# Reshaping a minibinder against a bacterial cyclophilin-like protein

Our target, from a bacterial cyclophilin-like domain-containing protein: MKIRFIFDDQTVTGTLPDNTVTQDFVSLLPLTFKLDDYASTEKIAYLPRKLSVEDMPDGTSACAGDISYYAPWGNLVLFYRDFGYASGLIKLGHLDEGLDMLRSNESLNVTIELAESL

Our starting minibinder, 71 residues long: QNEKAIKLSEKTLDKVEKIIEKEKGAPLTYIASLIYDFLKEKGISFENLSDETEEEVKKRVKKRFPYYKNQ

The two are predicted to dock like this:
Amino acid sequence: MKIRFIFDDQTVTGTLPDNTVTQDFVSLLPLTFKLDDYASTEKIAYLPRKLSVEDMPDGTSACAGDISYYAPWGNLVLFYRDFGYASGLIKLGHLDEGLDMLRSNESLNVTIELAESL
Amino acid sequence: QNEKAIKLSEKTLDKVEKIIEKEKGAPLTYIASLIYDFLKEKGISFENLSDETEEEVKKRVKKRFPYYKNQ
Repeated sequence: MKIRFIFDDQTVTGTLPDNTVTQDFVSLLPLTFKLDDYASTEKIAYLPRKLSVEDMPDGTSACAGDISYYAPWGNLVLFYRDFGYASGLIKLGHLDEGLDMLRSNESLNVTIELAESL
Repeated sequence: QNEKAIKLSEKTLDKVEKIIEKEKGAPLTYIASLIYDFLKEKGISFENLSDETEEEVKKRVKKRFPYYKNQ
């Protein structure tokens, strides 16, 4: 599955494997919110509800470019630096591009949608 | 009171604050994961915390970061 991230100045794509958690995430799209920066490492926004994660591992490592979900708080997180294992962290997919844009400390407005042949 | 209404004692919250202080500067997700690992060792799953307690933990962690403003 391809998803589109529409920022103020550019649009980028991400790739999600097709599984239970990514289907649940995609069912929420389109979403519009502000991504807030933390520790020059991650951009975070909260989803309107928690996802179903029953079939997922207890946690995973955070790698730059990952599109991830933090189950305890129900948030989307985009990583732009590595920092290692976190329990409760679930990888949804990976950004195809746009990593340099995320390296600023500023909050970013974004609309996320399914990518179509439009 | 059911499992979803668990509140944290002041002693437990003090320990949470010490984790936050020790890990100052680390990513928010990492700090949160350490807190919930600590609570799990005390027999408290994050799923059983009241919404009010979950928000309190979020607030305490986020207070250690500069809040973002439109620049």

The target site is rich in aromatic residues, including Tyr38, Tyr70, Trp73 and Phe83, with Glu42 offering hydrogen bonds. The binder meets it with its second and third helices and nearby loops. All structures and effects on binding here are computed, and none has been tested experimentally.

Each trial alters the best design so far, which we call the template.

## Trial 1: Thr29Phe and Tyr68His

Thr29Phe with Tyr68His is predicted to impair binding severely. Binder Thr29, in helix 2, hydrogen-bonds to target Glu42, while binder Tyr68 has no steady contact. Losing the threonine hydroxyl may matter, but the variant cannot be placed reliably.

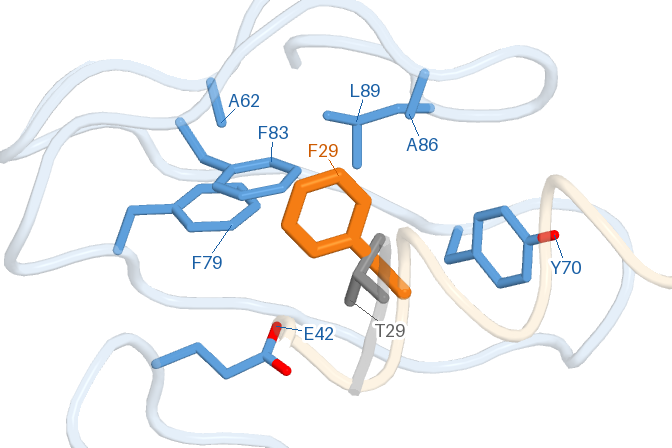
Thr29Phe, old side chain gray and new orange, with target residues including Glu42, Tyr70 and Phe83 in blue. Only one of the repeated predictions is pictured each time, with dashes for its possible hydrogen bonds; the text counts only contacts that most of the models share.

## Trial 2: Tyr36Asp and Phe65Tyr

With Tyr36Asp and Phe65Tyr, predicted affinity is much higher. In helix 2, binder Asp36 keeps the tyrosine's hydrogen bond to target Trp73 and adds one to target Tyr70; a carboxylate can accept from both. Binder Ile35 and Phe46 also gain contact with that tryptophan. In the binder's final loop, Tyr65 still rests against target Tyr38. We cannot divide the credit, and both substitutions enter the template.

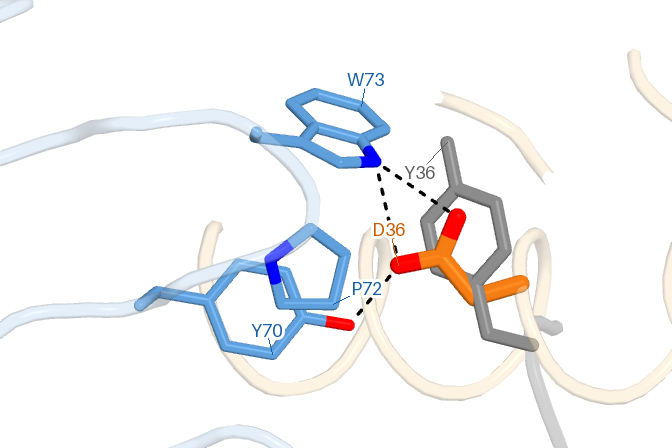
Tyr36Asp beside target Tyr70, Pro72 and Trp73.

## Trial 3: Val57Met and Lys62Asp

Val57Met and Lys62Asp, both in helix 3, are predicted to destabilize the complex greatly. The valine touches target Trp73, and the lysine forms a salt bridge with the target's own Asp36. No dependable pose emerges, but reversing the charge plausibly turns attraction into repulsion.

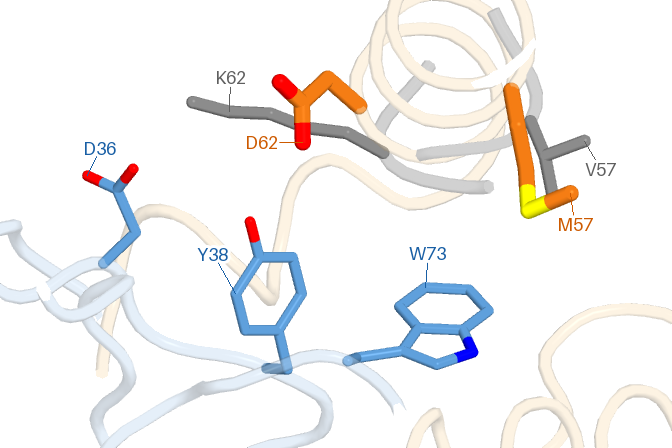
Lys62Asp and Val57Met overlaid on the template's pose, with target Asp36, Tyr38 and Trp73.

## Trial 4: Ala26Lys and Val57Ile

Ala26Lys with Val57Ile is predicted to improve binding. Binder loop position 26 only grazes target Ala39, before and after, and position 57 stays against target Trp73. Isoleucine's extra carbon may fit more snugly, though the unchanged contacts do not explain the gain. We carry both forward.

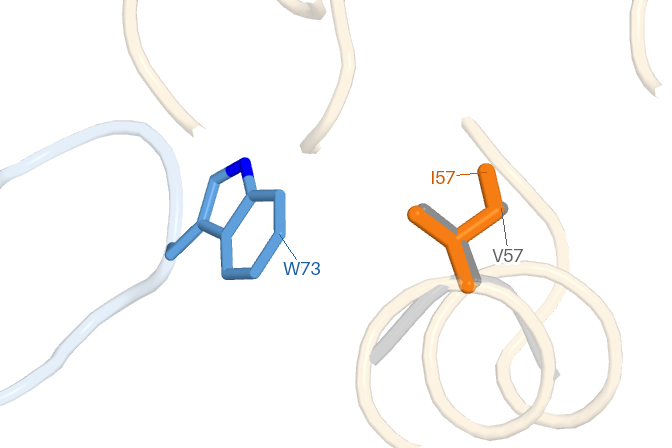
Val57Ile beside target Trp73.

## Trial 5: Gly25Leu and Thr29Leu

Predicted affinity is far lower with Gly25Leu and Thr29Leu. The binder's placement becomes uncertain, so we reason from the template. Leucine cannot reproduce the threonine's side-chain hydrogen bond to target Glu42, and replacing the glycine, which skims target Ala39, may strain its loop.

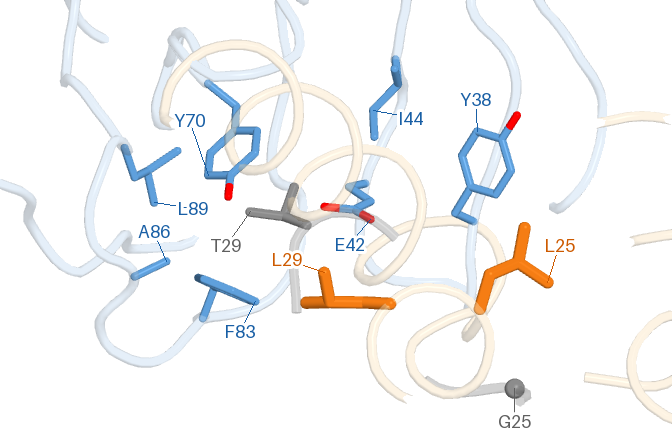
Thr29Leu and Gly25Leu overlaid on the template's pose, with target Tyr38, Glu42, Tyr70 and Phe83.

## Trial 6: Tyr30Pro and Lys62Glu

Tyr30Pro with Lys62Glu is predicted to diminish binding sharply. Again there is no trustworthy pose. Proline removes a ring that lies against target Phe83 and may distort binder helix 2, while glutamate puts a negative charge where lysine pairs with target Asp36.

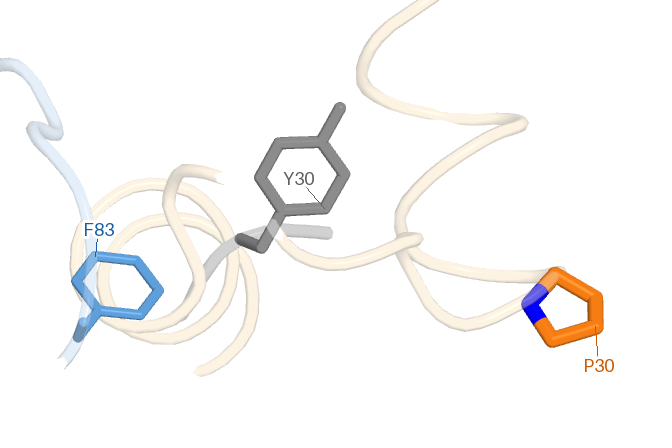
Tyr30Pro overlaid on the template's pose, with target Phe83.

## Trial 7: Leu28Val and Phe46Arg

The modelled interface deteriorates markedly with Leu28Val and Phe46Arg. Both positions keep their partners: target Tyr38, Glu42, Ile44 and Trp73 for the valine, and Trp73 for the arginine. Elsewhere, binder Ile35 leaves the tryptophan and binder Lys62 loses its salt bridge, although binder Glu54 gains one. Perhaps a shorter side chain and a charged one cover this aromatic surface less well.

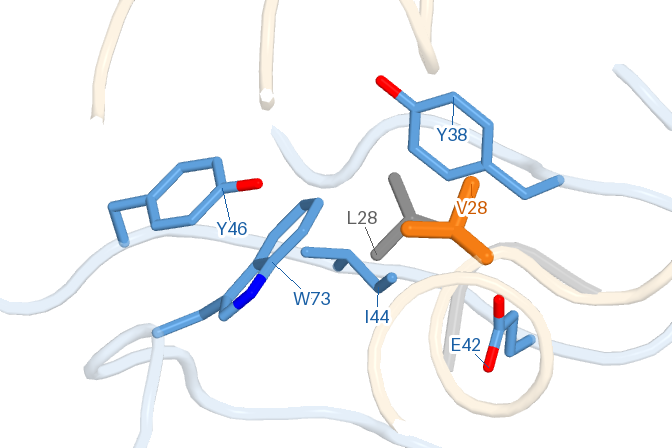
Leu28Val among target Tyr38, Glu42, Ile44 and Trp73.

## Trial 8: Ala32Arg and Glu47Leu

Ala32Arg and Glu47Leu give much lower predicted affinity. The alanine, in helix 2, sits against target Tyr70 and Trp73. Arginine adds hydrogen bonds to target Tyr46 and Asn75, and the loop leucine settles against target Lys50 and Pro72. Yet target Trp73 loses its contact with binder Leu28 and its backbone hydrogen bond with binder Lys58, suggesting that the added bulk displaces neighbours.

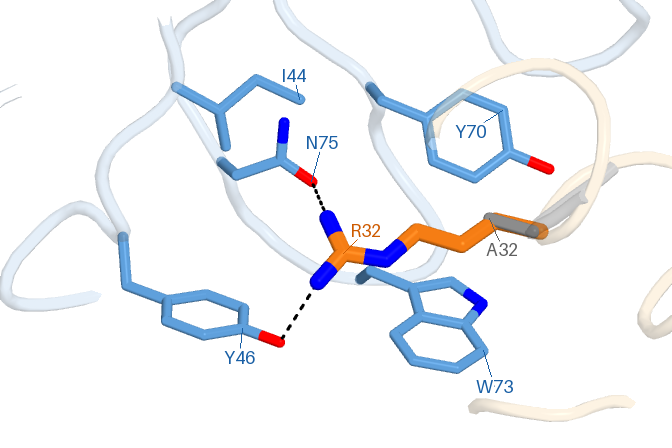
Ala32Arg among target Tyr46, Tyr70, Trp73 and Asn75.

## Trial 9: Ala32Leu and Glu47Asp

Ala32Leu with Glu47Asp is predicted to destabilize the complex strongly. Leucine keeps alanine's partners, and binder position 47 remains peripheral. The same two contacts with target Trp73 disappear, as does binder Ile35's. Crowding at position 32 would explain both trials, although neither isolates it.

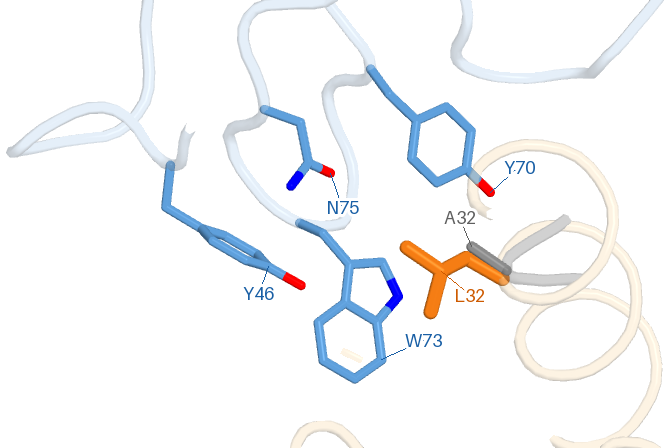
Ala32Leu among target Tyr46, Tyr70, Trp73 and Asn75.

## Trial 10: Leu28Phe and Ala32Pro

Together, Leu28Phe and Ala32Pro are predicted to impair binding greatly. Both original residues touch target Trp73, and the variant finds no convincing pose. The larger ring may not fit, and proline, lacking a backbone NH, may disrupt helix 2.

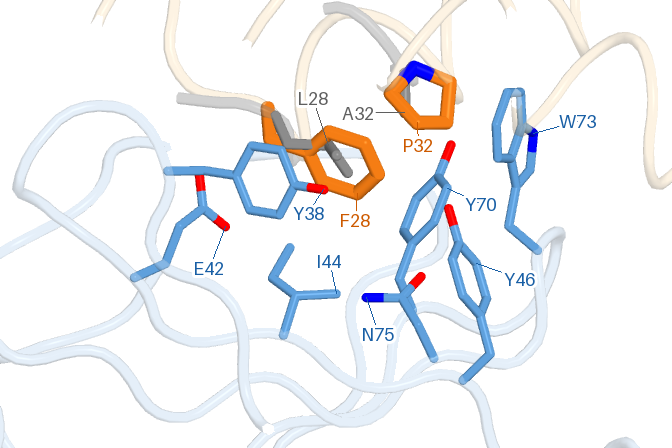
Leu28Phe and Ala32Pro with target Tyr38, Ile44, Tyr70 and Trp73.

## Trial 11: Tyr65Phe and Tyr68Lys

With Tyr65Phe and Tyr68Lys, predicted affinity is far lower. In the current template, binder Tyr68 lies against target Asp36 and Tyr38 and hydrogen-bonds to the backbone of target Asp37. Lysine holds none of these, whereas binder Phe65 still meets target Tyr38. That makes position 68 the likelier cause.

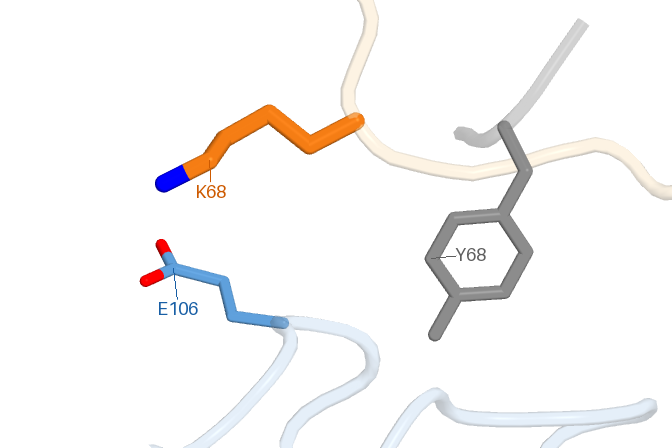
Tyr68Lys with target Glu106, the template overlaid on the new pose.

## Trial 12: Thr29Tyr and Tyr68Lys

Pairing Thr29Tyr with Tyr68Lys makes the modelled interface deteriorate sharply. The new tyrosine reaches target Ala62, Phe79, Ala86 and Leu89 and bonds to the backbone of target Gly84, but gives up both hydrogen bonds to target Glu42. Binder Lys68 merely brushes target Asn105. The broader packing apparently cannot repay these losses.

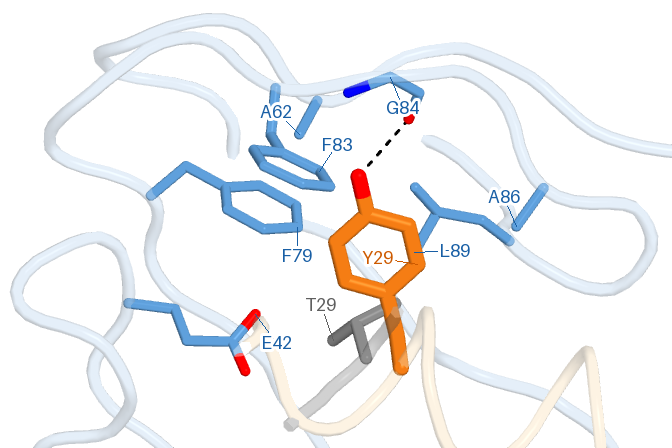
Thr29Tyr among target Glu42, Phe79, Phe83, Gly84 and Leu89.

## Trial 13: Ile57Phe and Lys62Met

Ile57Phe with Lys62Met is predicted to diminish binding substantially. Although larger, phenylalanine loses the isoleucine's contact with target Trp73. Methionine reaches that ring and keeps target Tyr38, but has no charge to pair with target Asp36. Either loss could contribute.

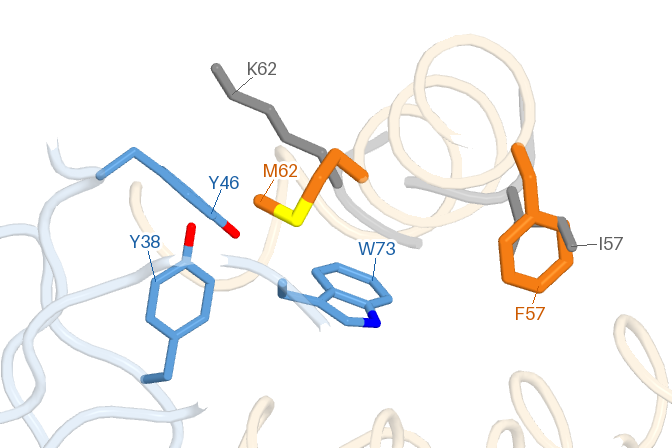
Lys62Met and Ile57Phe with target Tyr38, Tyr46 and Trp73, the template overlaid on the new pose.

## Trial 14: Asp36Phe and Asp37Glu

Predicted affinity is much lower when the binder takes Asp36Phe and Asp37Glu. Phenylalanine touches target Tyr70 and Trp73 but cannot replace the aspartate's hydrogen bonds, and binder Ile35, Phe46 and Ile57 all leave the tryptophan. Previously without a steady partner, binder position 37 now bonds to target Ser87, apparently too little to compensate.

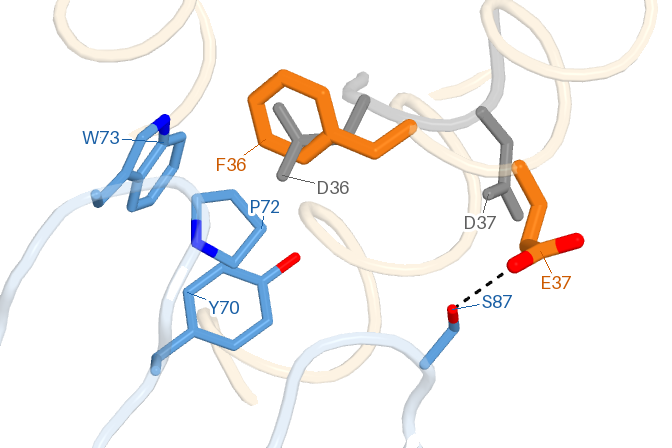
Asp36Phe and Asp37Glu with target Tyr70, Pro72, Trp73 and Ser87.

## Trial 15: Phe46Gln and Tyr68Gln

Phe46Gln and Tyr68Gln are predicted to impair binding. Binder Gln46 contacts target Pro72 in place of Trp73. Binder Gln68 loses target Tyr38, but keeps the bond to the target's Asp37 backbone and adds one to Ser107. Those bonds may explain why the setback is milder than in the Tyr68Lys trials, though the accompanying substitutions differ.

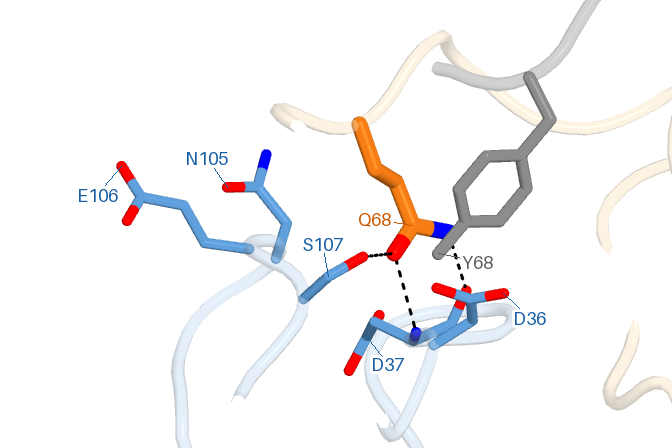
Tyr68Gln with target Asp36, Asp37 and Ser107, the template overlaid on the new pose.

## Trial 16: Ser33Ile and Phe46Trp

With Ser33Ile and Phe46Trp, the modelled interface deteriorates greatly. In helix 2, isoleucine trades a backbone hydrogen bond to target Tyr70 for packing against target Tyr70, Phe83 and Ala86. Binder Trp46 keeps target Trp73 and bonds to the backbone of target Pro72. Contacts mostly increase, so they offer no clear explanation.

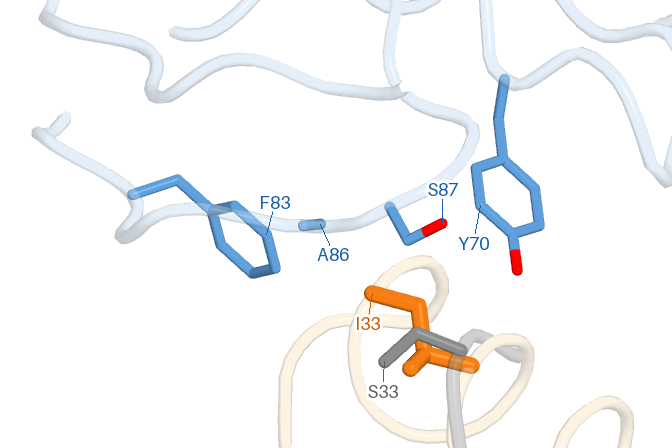
Ser33Ile among target Tyr70, Phe83, Ala86 and Ser87.

## Trial 17: Asp36Phe and Lys58Met

Asp36Phe with Lys58Met is predicted to destabilize the complex severely. In helix 3, methionine preserves the lysine's packing against target Tyr46 and Trp73 but loses its bond to the Trp73 backbone. As in trial 14, the aspartate's hydrogen bonds vanish and binder Ile35, Phe46 and Ile57 part from that tryptophan, pointing toward the shared phenylalanine.

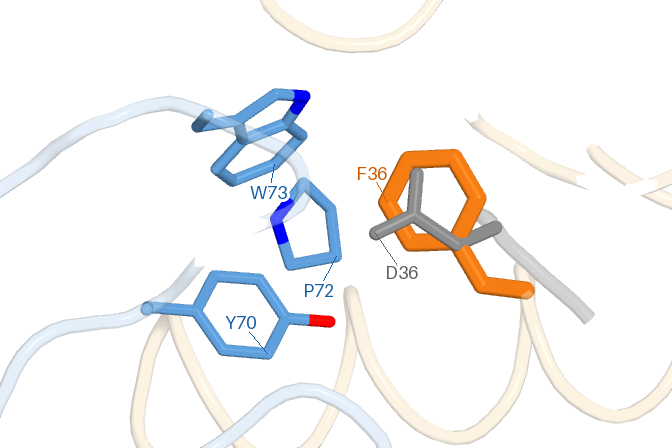
Asp36Phe beside target Tyr70, Pro72 and Trp73.

## The design with Ala26Lys, Tyr36Asp, Val57Ile and Phe65Tyr

The best design is the template from trial 4, with far higher predicted affinity than the start.

Its sequence: QNEKAIKLSEKTLDKVEKIIEKEKGKPLTYIASLIDDFLKEKGISFENLSDETEEEIKKRVKKRYPYYKNQ

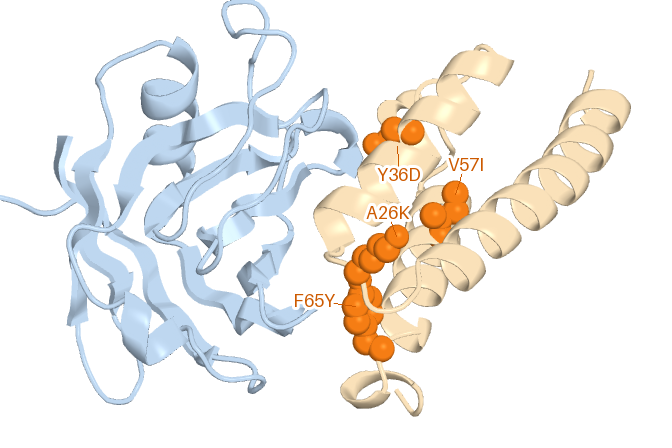
The final complex, target pale blue and binder pale orange, with the substituted side chains as orange spheres.

So what does this target want? The predictions favor surrounding its Trp73 with closely fitting nonpolar side chains: binder Leu28, a small Ala32, Ile35, Phe46, Ile57 and Val61. Binder Pro27 and Tyr30 cover target Phe83, while binder Tyr65 and Tyr68 cover target Tyr38.

They also favor specific polar partners: binder Thr29 for target Glu42, binder Asp36 for target Tyr70 and Trp73, binder Lys58 for the Trp73 backbone, binder Lys62 for target Asp36, and binder Tyr68 for the target's Asp37 backbone.

Because substitutions come in pairs, each single-position preference is an inference. With that caution, the predictions favor avoiding extra bulk at binder positions 29, 32 and 36, proline in helix 2, and loss of the positive charge at 62. Here, added contacts seldom make up for disturbing those already in place.